Interviewer: The target is the DUF4262 domain-containing protein from Branchiibius, possibly a single domain of it: MARMTRESWRRQRDSDLRAKIRRYGYTVLHIGGGCDDPACTEPHSPLSEQFGYTVGLTEHGHPELLVSGLVALDSYRLLNNLGHNIVDHGDRLRPGELIDFGGFGIGAVVEIEDSSRQLTVANEFYRVPYRLPIAALRVVVAGSDRFN

The starting nanobody, numbered sequentially along its chain, is: QVQLQESGGGLVQAGGSLRLSCAASGHTSSIRFVGWFRQAPGKEREFVGAINWSSGSTSYADSVKDRFTISRDNAKNTVYLEMNNLKPEDTAVYYCAAKNGPYFSISYAGGYSYWGQGTQVTVSS

A model of the two together, with the target as the first chain:
């Protein structure tokens, strides 16, 4: 059997991402959370190194969103709530404003200077010749200092 | 369908205190936040602070943090802004506003659907 090439693997990933973005308007990735399968034994990264981010909000004229220091389920919950409101209700998150993140409290968003360091899948997916890293915002929630 | 009326404005010396009231009527169960904003002559309207209608949780602009306190009297559907250690820079027309819409920002004036007519606060040096 032929082994998948790097290019073939990337095409499969991008196809999967595009299908989710077409269906839901965006998708959420979580980094450092380990396996979801109960049979999996891979260790999790320390919570302080875990983060989640969106892929697809760029297509709606909004920066991608990143949150750090939450377990995978909380990253998915927060980012899906924000992404749903942006895509379906036309909301926008802006630096300098106070934001009600619901059960995650009052917080803010801050521009990410170089999104290519953490939002690697989003930057690879939206890559164009001569482009700057994609626009992205860090979500800062109340009480986030427990792991920052 | 929410009506808001501010009261309690006036003239006060620097270092003094003043309490503003915002009486809410109509469909008050639809309110998610009540915010206080202020506008000095020649300036843009600026956020002062907000209270979550159901939980009572409060948030403040940095310029007024530790000097201003927002509270709610649920029995009267009234929100208060207690202003302490007032400075000449606090001179402005103060507005209360109600937010019932889905937008997440609590400090953006455009997210507030209902507004009072304003009350003048003047802080003399």
């Amino acid at each position: 059997m032929a082994r998948m090439t790097r290019e073939s693997w990337r095409r499969q990933r991008d196809s999967d991402l595009r299908a989710k973005i077409r269906r839901y308007g965006y998708t959420v990735l979580h980094i450092g959370g380990g396996c979801d399968d109960p049979a999996c034994t891979e260790p999790h990264s320390p919570l302080s190194e875990q983060f989640g981010y969106t892929v697809g909000l760029t297509e709606h004229g909004h920066p991608e969103l990143l949150v750090s220091g939450l377990v995978a389920l909380d990253s998915y919950r927060l980012l899906n709530n924000l992404g749903h409101n942006i895509v379906d209700h036309g909301d926008r998150l802006r630096p300098g404003e106070l934001i009600d993140f619901g059960g995650f409290g009052i917080g803010a968003v801050v521009e990410i200077e170089d999104s290519s360091r953490q939002l690697t899948v989003a930057n690879e997916f939206y890559r164009v010749p001569y482009r700057l890293p994609i626009a992205a915002l860090r979500v800062v929630v109340a009480g986030s200092d427990r792991f920052n | 369908q929410v009506q808001l009326q501010e009261s309690g404005g006036g003239l006060v010396q620097a270092g003094g205190s003043l309490r503003l009231s915002c009486a809410a009527s109509g469909h008050t169960s639809s309110i998610r936040f009540v915010g206080w904003f202020r506008q000095a002559p020649g300036k843009e309207r600026e956020f002062v602070g907000a209270i979550n209608w159901s939980s009572g949780s409060t948030s403040y602009a940095d310029s007024v943090k530790d000097r201003f306190t927002i509270s709610r009297d649920n029995a009267k559907n009234t929100v208060y802004l207690e202003m302490n250690n007032l400075k000449p820079e606090d001179t402005a027309v103060y507005y209360c506003a109600a937010k019932n819409g889905p937008y997440f920002s609590i400090s953006y004036a455009g997210g507030y659907s209902y507004w009072g007519q304003g009350t003048q606060v003047t802080v003399s040096s």

Designer: All structures and binding effects here are computed predictions; none is measured.

Interviewer: The first trial is p.Tyr108Ser in the binder's CDR3, where the tyrosine rests against target Glu97. What happens?

Designer: It ranks higher and becomes the running best. The serine only grazes Glu97, which suggests the ring's contact is dispensable, though the contacts don't explain the gain.

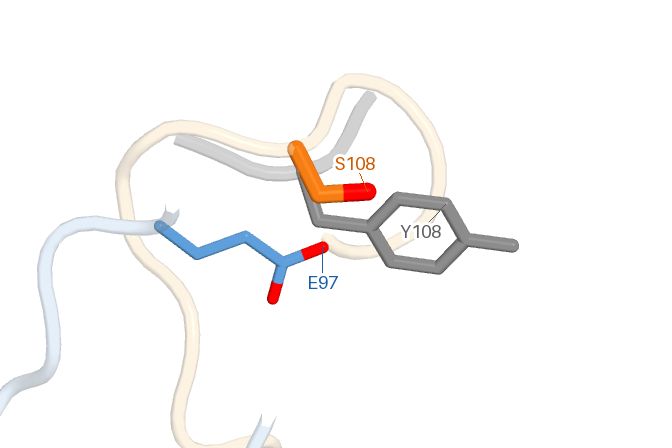
The p.Tyr108Ser substitution beside target Glu97, with the old side chain gray, the new one orange and target residues blue. The close-ups each come from a single predicted structure, whose polar contacts are dashed; the text counts only contacts that most of the models share.

Interviewer: What about p.Ser59Asn in CDR2? That serine just brushes target Leu98 and Ile106.

Designer: It ranks about level, so Ser59 stays. The asparagine settles against target Ile106, apparently to little benefit.

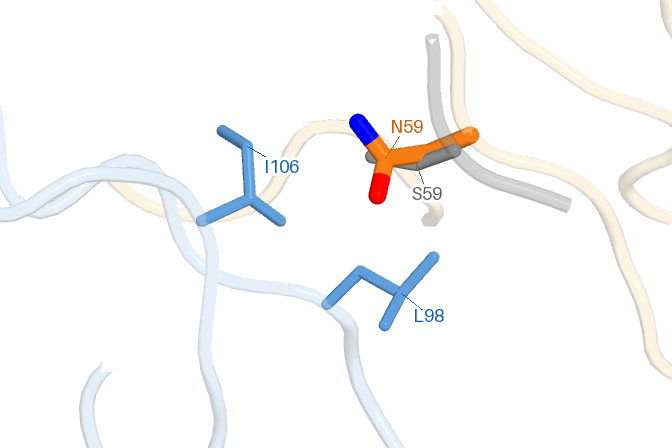
The p.Ser59Asn substitution with target Leu98 and Ile106.

Interviewer: Next is p.Phe33Arg/p.Ser105Ala. Phe33 in CDR1 lies against target Asp100 and Ile106, while Ser105 in CDR3 touches and hydrogen-bonds to target Glu97.

Designer: The pair ranks far lower, and no reliable binding arrangement emerges. Losing the ring, the hydroxyl or both could be responsible.

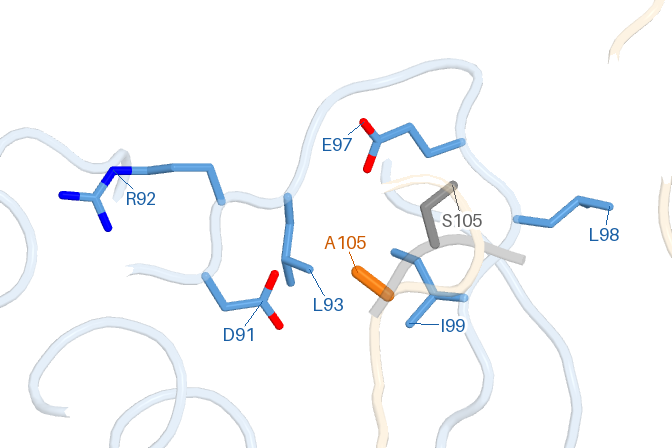
The p.Ser105Ala substitution near target Asp91, Glu97, Leu98 and Ile99.

Interviewer: And p.Ile106Asn? The binder's Ile106 pairs backbones with target Leu98, and nestles against both that leucine and the target's own Ile106.

Designer: By the score it is far inferior, and the nanobody cannot be placed with confidence. A polar amide is probably a poor partner for these two hydrophobic side chains.

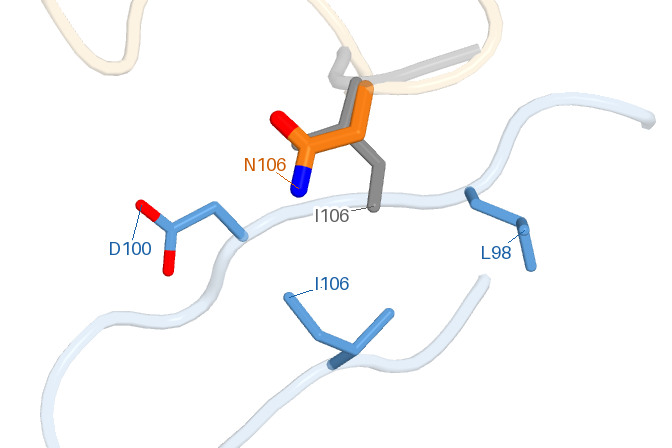
The p.Ile106Asn variant laid onto the earlier design's pose, with target Leu98, Asp100 and Ile106.

Interviewer: How does p.Tyr103Phe/p.Ser105Ala fare? Tyr103 in CDR3 leans on target Asp91, and Ser105 has its hydrogen bond to target Glu97.

Designer: It ranks far lower. Phe103 contacts target His89 and Asp91, but Ala105 makes only glancing contacts. The missing Glu97 bond is a plausible cause, although two hydroxyls disappear together and neither loss is isolated.

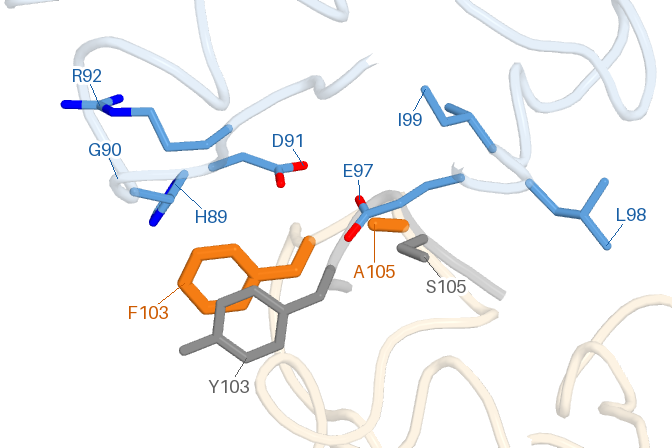
The p.Tyr103Phe/p.Ser105Ala substitutions with target His89, Asp91, Glu97 and Leu98.

Interviewer: Then p.Phe33Leu/p.Ser105Arg replaces the ring on target Asp100 and Ile106, and the serine bonded to target Glu97.

Designer: That is far inferior by the score, with no dependable model of the complex. Arginine could in principle pair with glutamate, but it may be too long here, or leucine may replace the ring poorly.

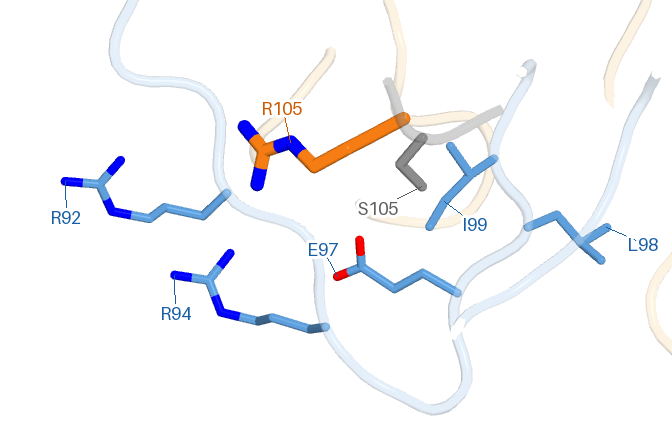
The p.Ser105Arg substitution among target Arg92, Arg94, Glu97 and Leu98.

Interviewer: What of p.Tyr103His/p.Phe104Asn? Tyr103 touches target Asp91. Phe104 sits among target Leu82, Asn85, Ile86, Asp91, Arg92, Leu93 and Ile99, its backbone bonded to Asp91 and Asp100.

Designer: This ranks higher, and both substitutions join Ser108 in the running best. His103 lies against target His89 and Asp91 and hydrogen-bonds to the His89 backbone. Asn104 retains the backbone bonds and the Leu82 contact, adding hydrogen bonds to target Asn81, Asn85 and the Asp100 backbone. Binder Pro102 gains a backbone bond to Asn85 and contact with His89, while binder Ser105 keeps its Glu97 bond but packs less closely. Polar bonds along the target's helix seem to compensate for the lost hydrophobic contact, though this trial cannot divide the credit.

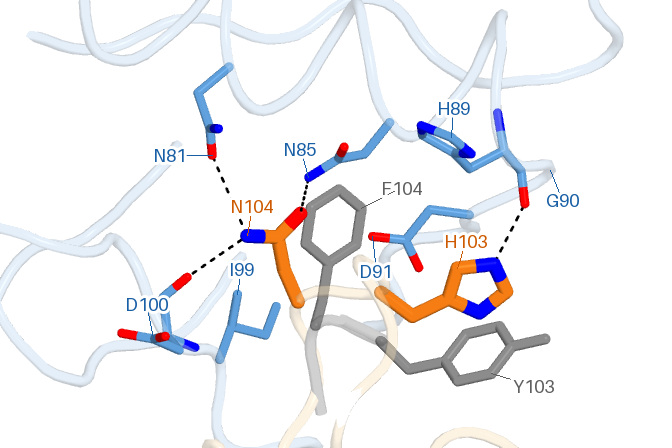
The p.Tyr103His/p.Phe104Asn substitutions with target Asn81, Asn85, His89, Asp91 and Asp100.

Interviewer: Now p.Phe33Arg/p.Ser107Thr. Phe33 covers target Asp100 and Ile106; Ser107 in CDR3 touches target Leu98 and hydrogen-bonds to its backbone.

Designer: Against the new running best, it ranks far lower. Thr107 keeps the serine's contacts, and Arg33 forms a salt bridge with Asp100. However, binder Arg32 loses its own bridge to Asp100, and framework Phe47 comes away from Leu98. The arginines may be competing for one carboxylate.

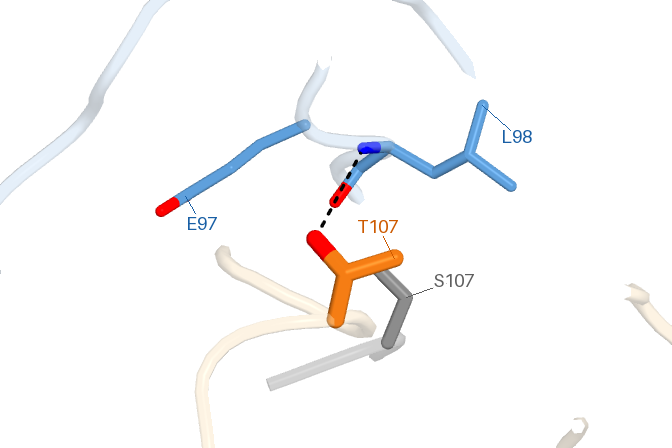
The p.Ser107Thr substitution with target Glu97 and Leu98.

Interviewer: What does p.His103Tyr do? The histidine contacts target His89 and Asp91 and bonds to the His89 backbone.

Designer: Restoring tyrosine ranks far lower. It scarcely reaches either residue, and binder Asn104 loses a hydrogen bond to the target's Asp100 backbone. So histidine matters when Asn104 is present, perhaps because its compact, hydrogen-bonding ring seats the loop.

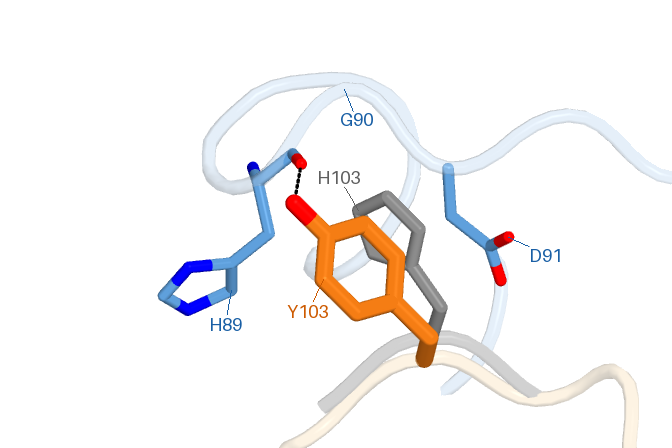
The p.His103Tyr substitution with target His89, Gly90 and Asp91.

Interviewer: And p.Ser107Thr alone, at the serine that touches and bonds to target Leu98?

Designer: It ranks lower. Both interactions survive, but binder Phe47 loses Leu98, and binder Ile106 parts from target Ile106. The extra methyl may nudge these neighbours out of place.

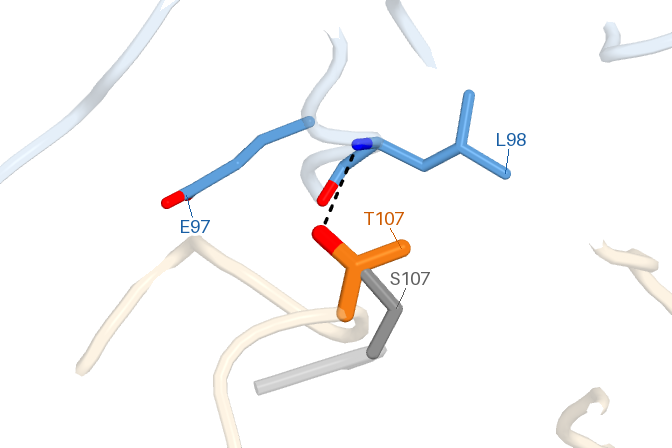
The p.Ser107Thr substitution beside target Glu97 and Leu98.

Interviewer: Take p.Asn52Leu/p.Ser107Thr. Asn52 in CDR2 has no consistent target contact, and Ser107 holds target Leu98.

Designer: The combination is far inferior by the score. Leu52 only skims target Phe147, while Thr107 rests on target Glu97 and lacks the Leu98 bond. Since threonine alone costs less, leucine probably adds harm, possibly by shifting the loops.

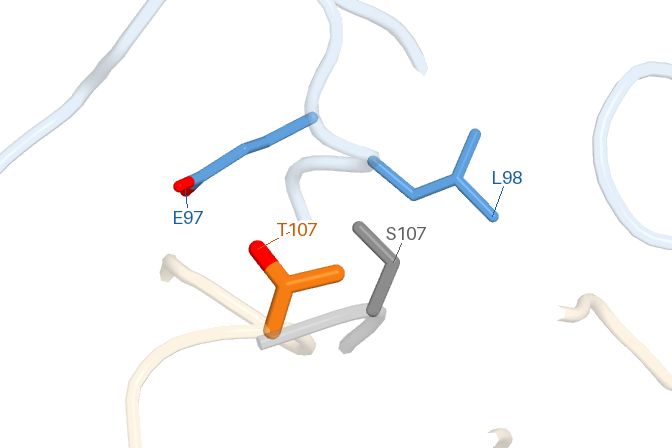
The p.Ser107Thr substitution near target Glu97 and Leu98.

Interviewer: How about p.Ser107Tyr, at that same contact with target Leu98?

Designer: It ranks far lower, and its placement on the target is uncertain. There is likely too little room for a ring beside the target's strand.

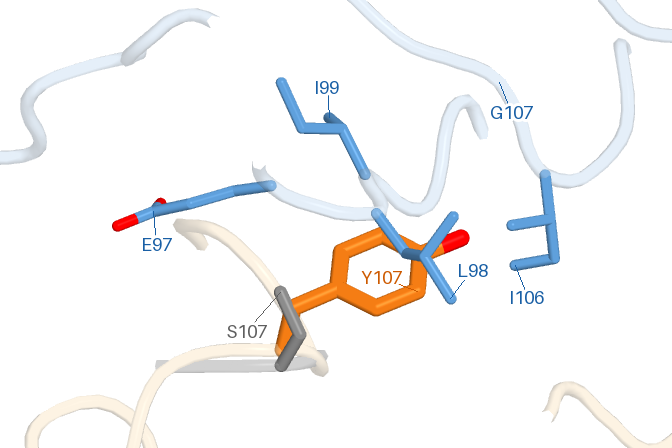
The p.Ser107Tyr variant laid onto the earlier design's pose, with target Glu97, Leu98, Ile99 and Ile106.

Interviewer: What happens with p.Phe33Arg alone, replacing the ring against target Asp100 and Ile106?

Designer: By the score it is far inferior. Arg33 again bridges to Asp100 as binder Arg32 lets go, and binder Ser107 loses its packing against target Leu98. Binder Pro102 and Ile106 gain some contact, but the design seems to give up aromatic packing merely to trade one salt bridge for another.

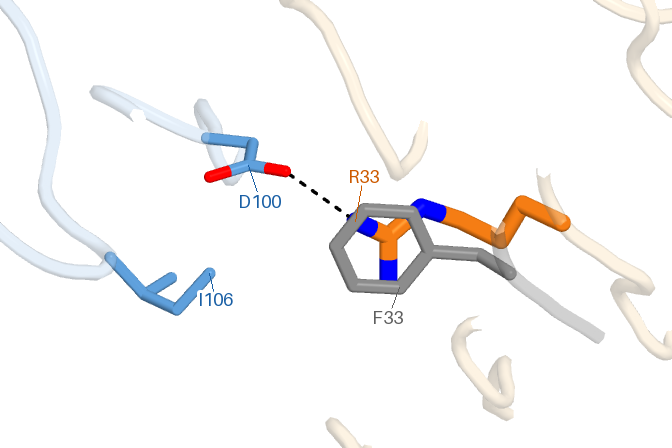
The p.Phe33Arg substitution with target Asp100 and Ile106.

Interviewer: And p.Ser107Asn, putting an amide in place of the hydroxyl bonded to target Leu98?

Designer: That ranks far lower. Asn107 bonds to the backbones of target Gly96 and Leu98 and lies against Glu97 and Leu98. Yet the binder loses Arg32's salt bridge, Phe47's packing and His103's hydrogen bond. Fitting the larger side chain probably disturbs the wider interface, outweighing the local gains.

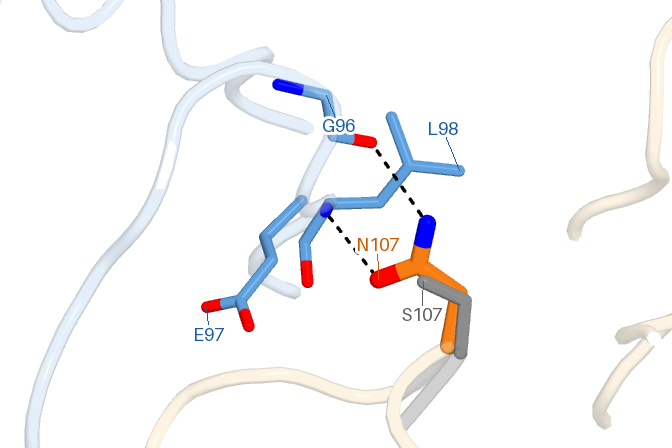
The p.Ser107Asn substitution with target Gly96, Glu97 and Leu98.

Interviewer: What about p.Ser107Gly, removing the side chain that meets target Leu98?

Designer: Glycine ranks far lower. It makes only a backbone-to-backbone bond with Leu98. Smallness alone seems insufficient: the hydroxyl and packing are gone, and the loop may become more flexible.

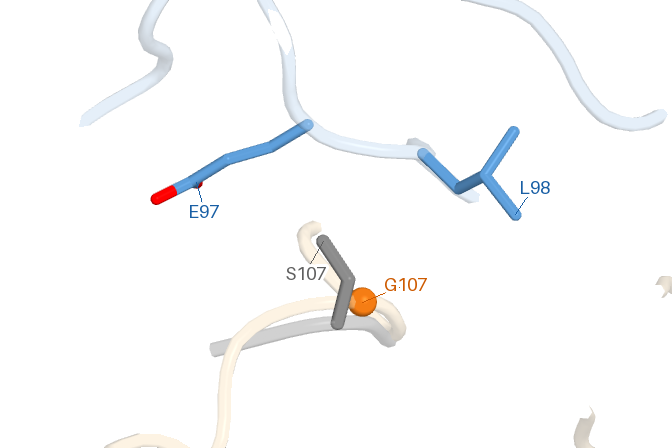
The p.Ser107Gly substitution with target Glu97 and Leu98.

Interviewer: Which design is best overall?

Designer: The one carrying p.Tyr103His/p.Phe104Asn/p.Tyr108Ser. It ranks far higher than the start, and its interface is confidently predicted. Its sequence is: QVQLQESGGGLVQAGGSLRLSCAASGHTSSIRFVGWFRQAPGKEREFVGAINWSSGSTSYADSVKDRFTISRDNAKNTVYLEMNNLKPEDTAVYYCAAKNGPHNSISSAGGYSYWGQGTQVTVSS

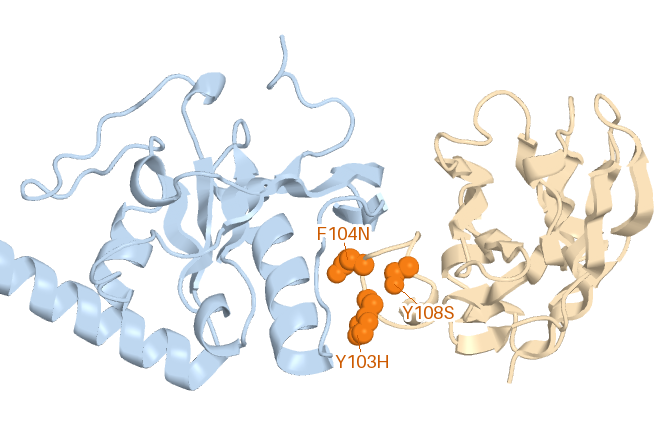
The final complex, with the target pale blue, the binder pale orange and side chains that differ from the start as orange spheres.

Interviewer: What does this target want from a binder?

Designer: The predictions favor a CDR3 that pairs its backbone with target Leu98 and Asp100 and offers polar groups to the nearby helix. That means binder His103 and Asn104 together, facing target His89, Asn81 and Asn85. Along the strand, they favor serine at binder position 105 for target Glu97, although it is never changed alone, hydrophobic isoleucine at 106, and serine's small hydroxyl side chain at 107. At 108, serine is preferred to tyrosine.

Around that loop, the favored binder keeps Arg32 paired with target Asp100, aromatic Phe33 beside it, and Phe47 on target Leu98. The predictions argue against a second arginine at binder position 33, an amide at 106, tyrosine at 103 alongside Asn104, and enlarging or removing the side chain at 107. New contacts that displace existing ones are generally not expected to strengthen binding here.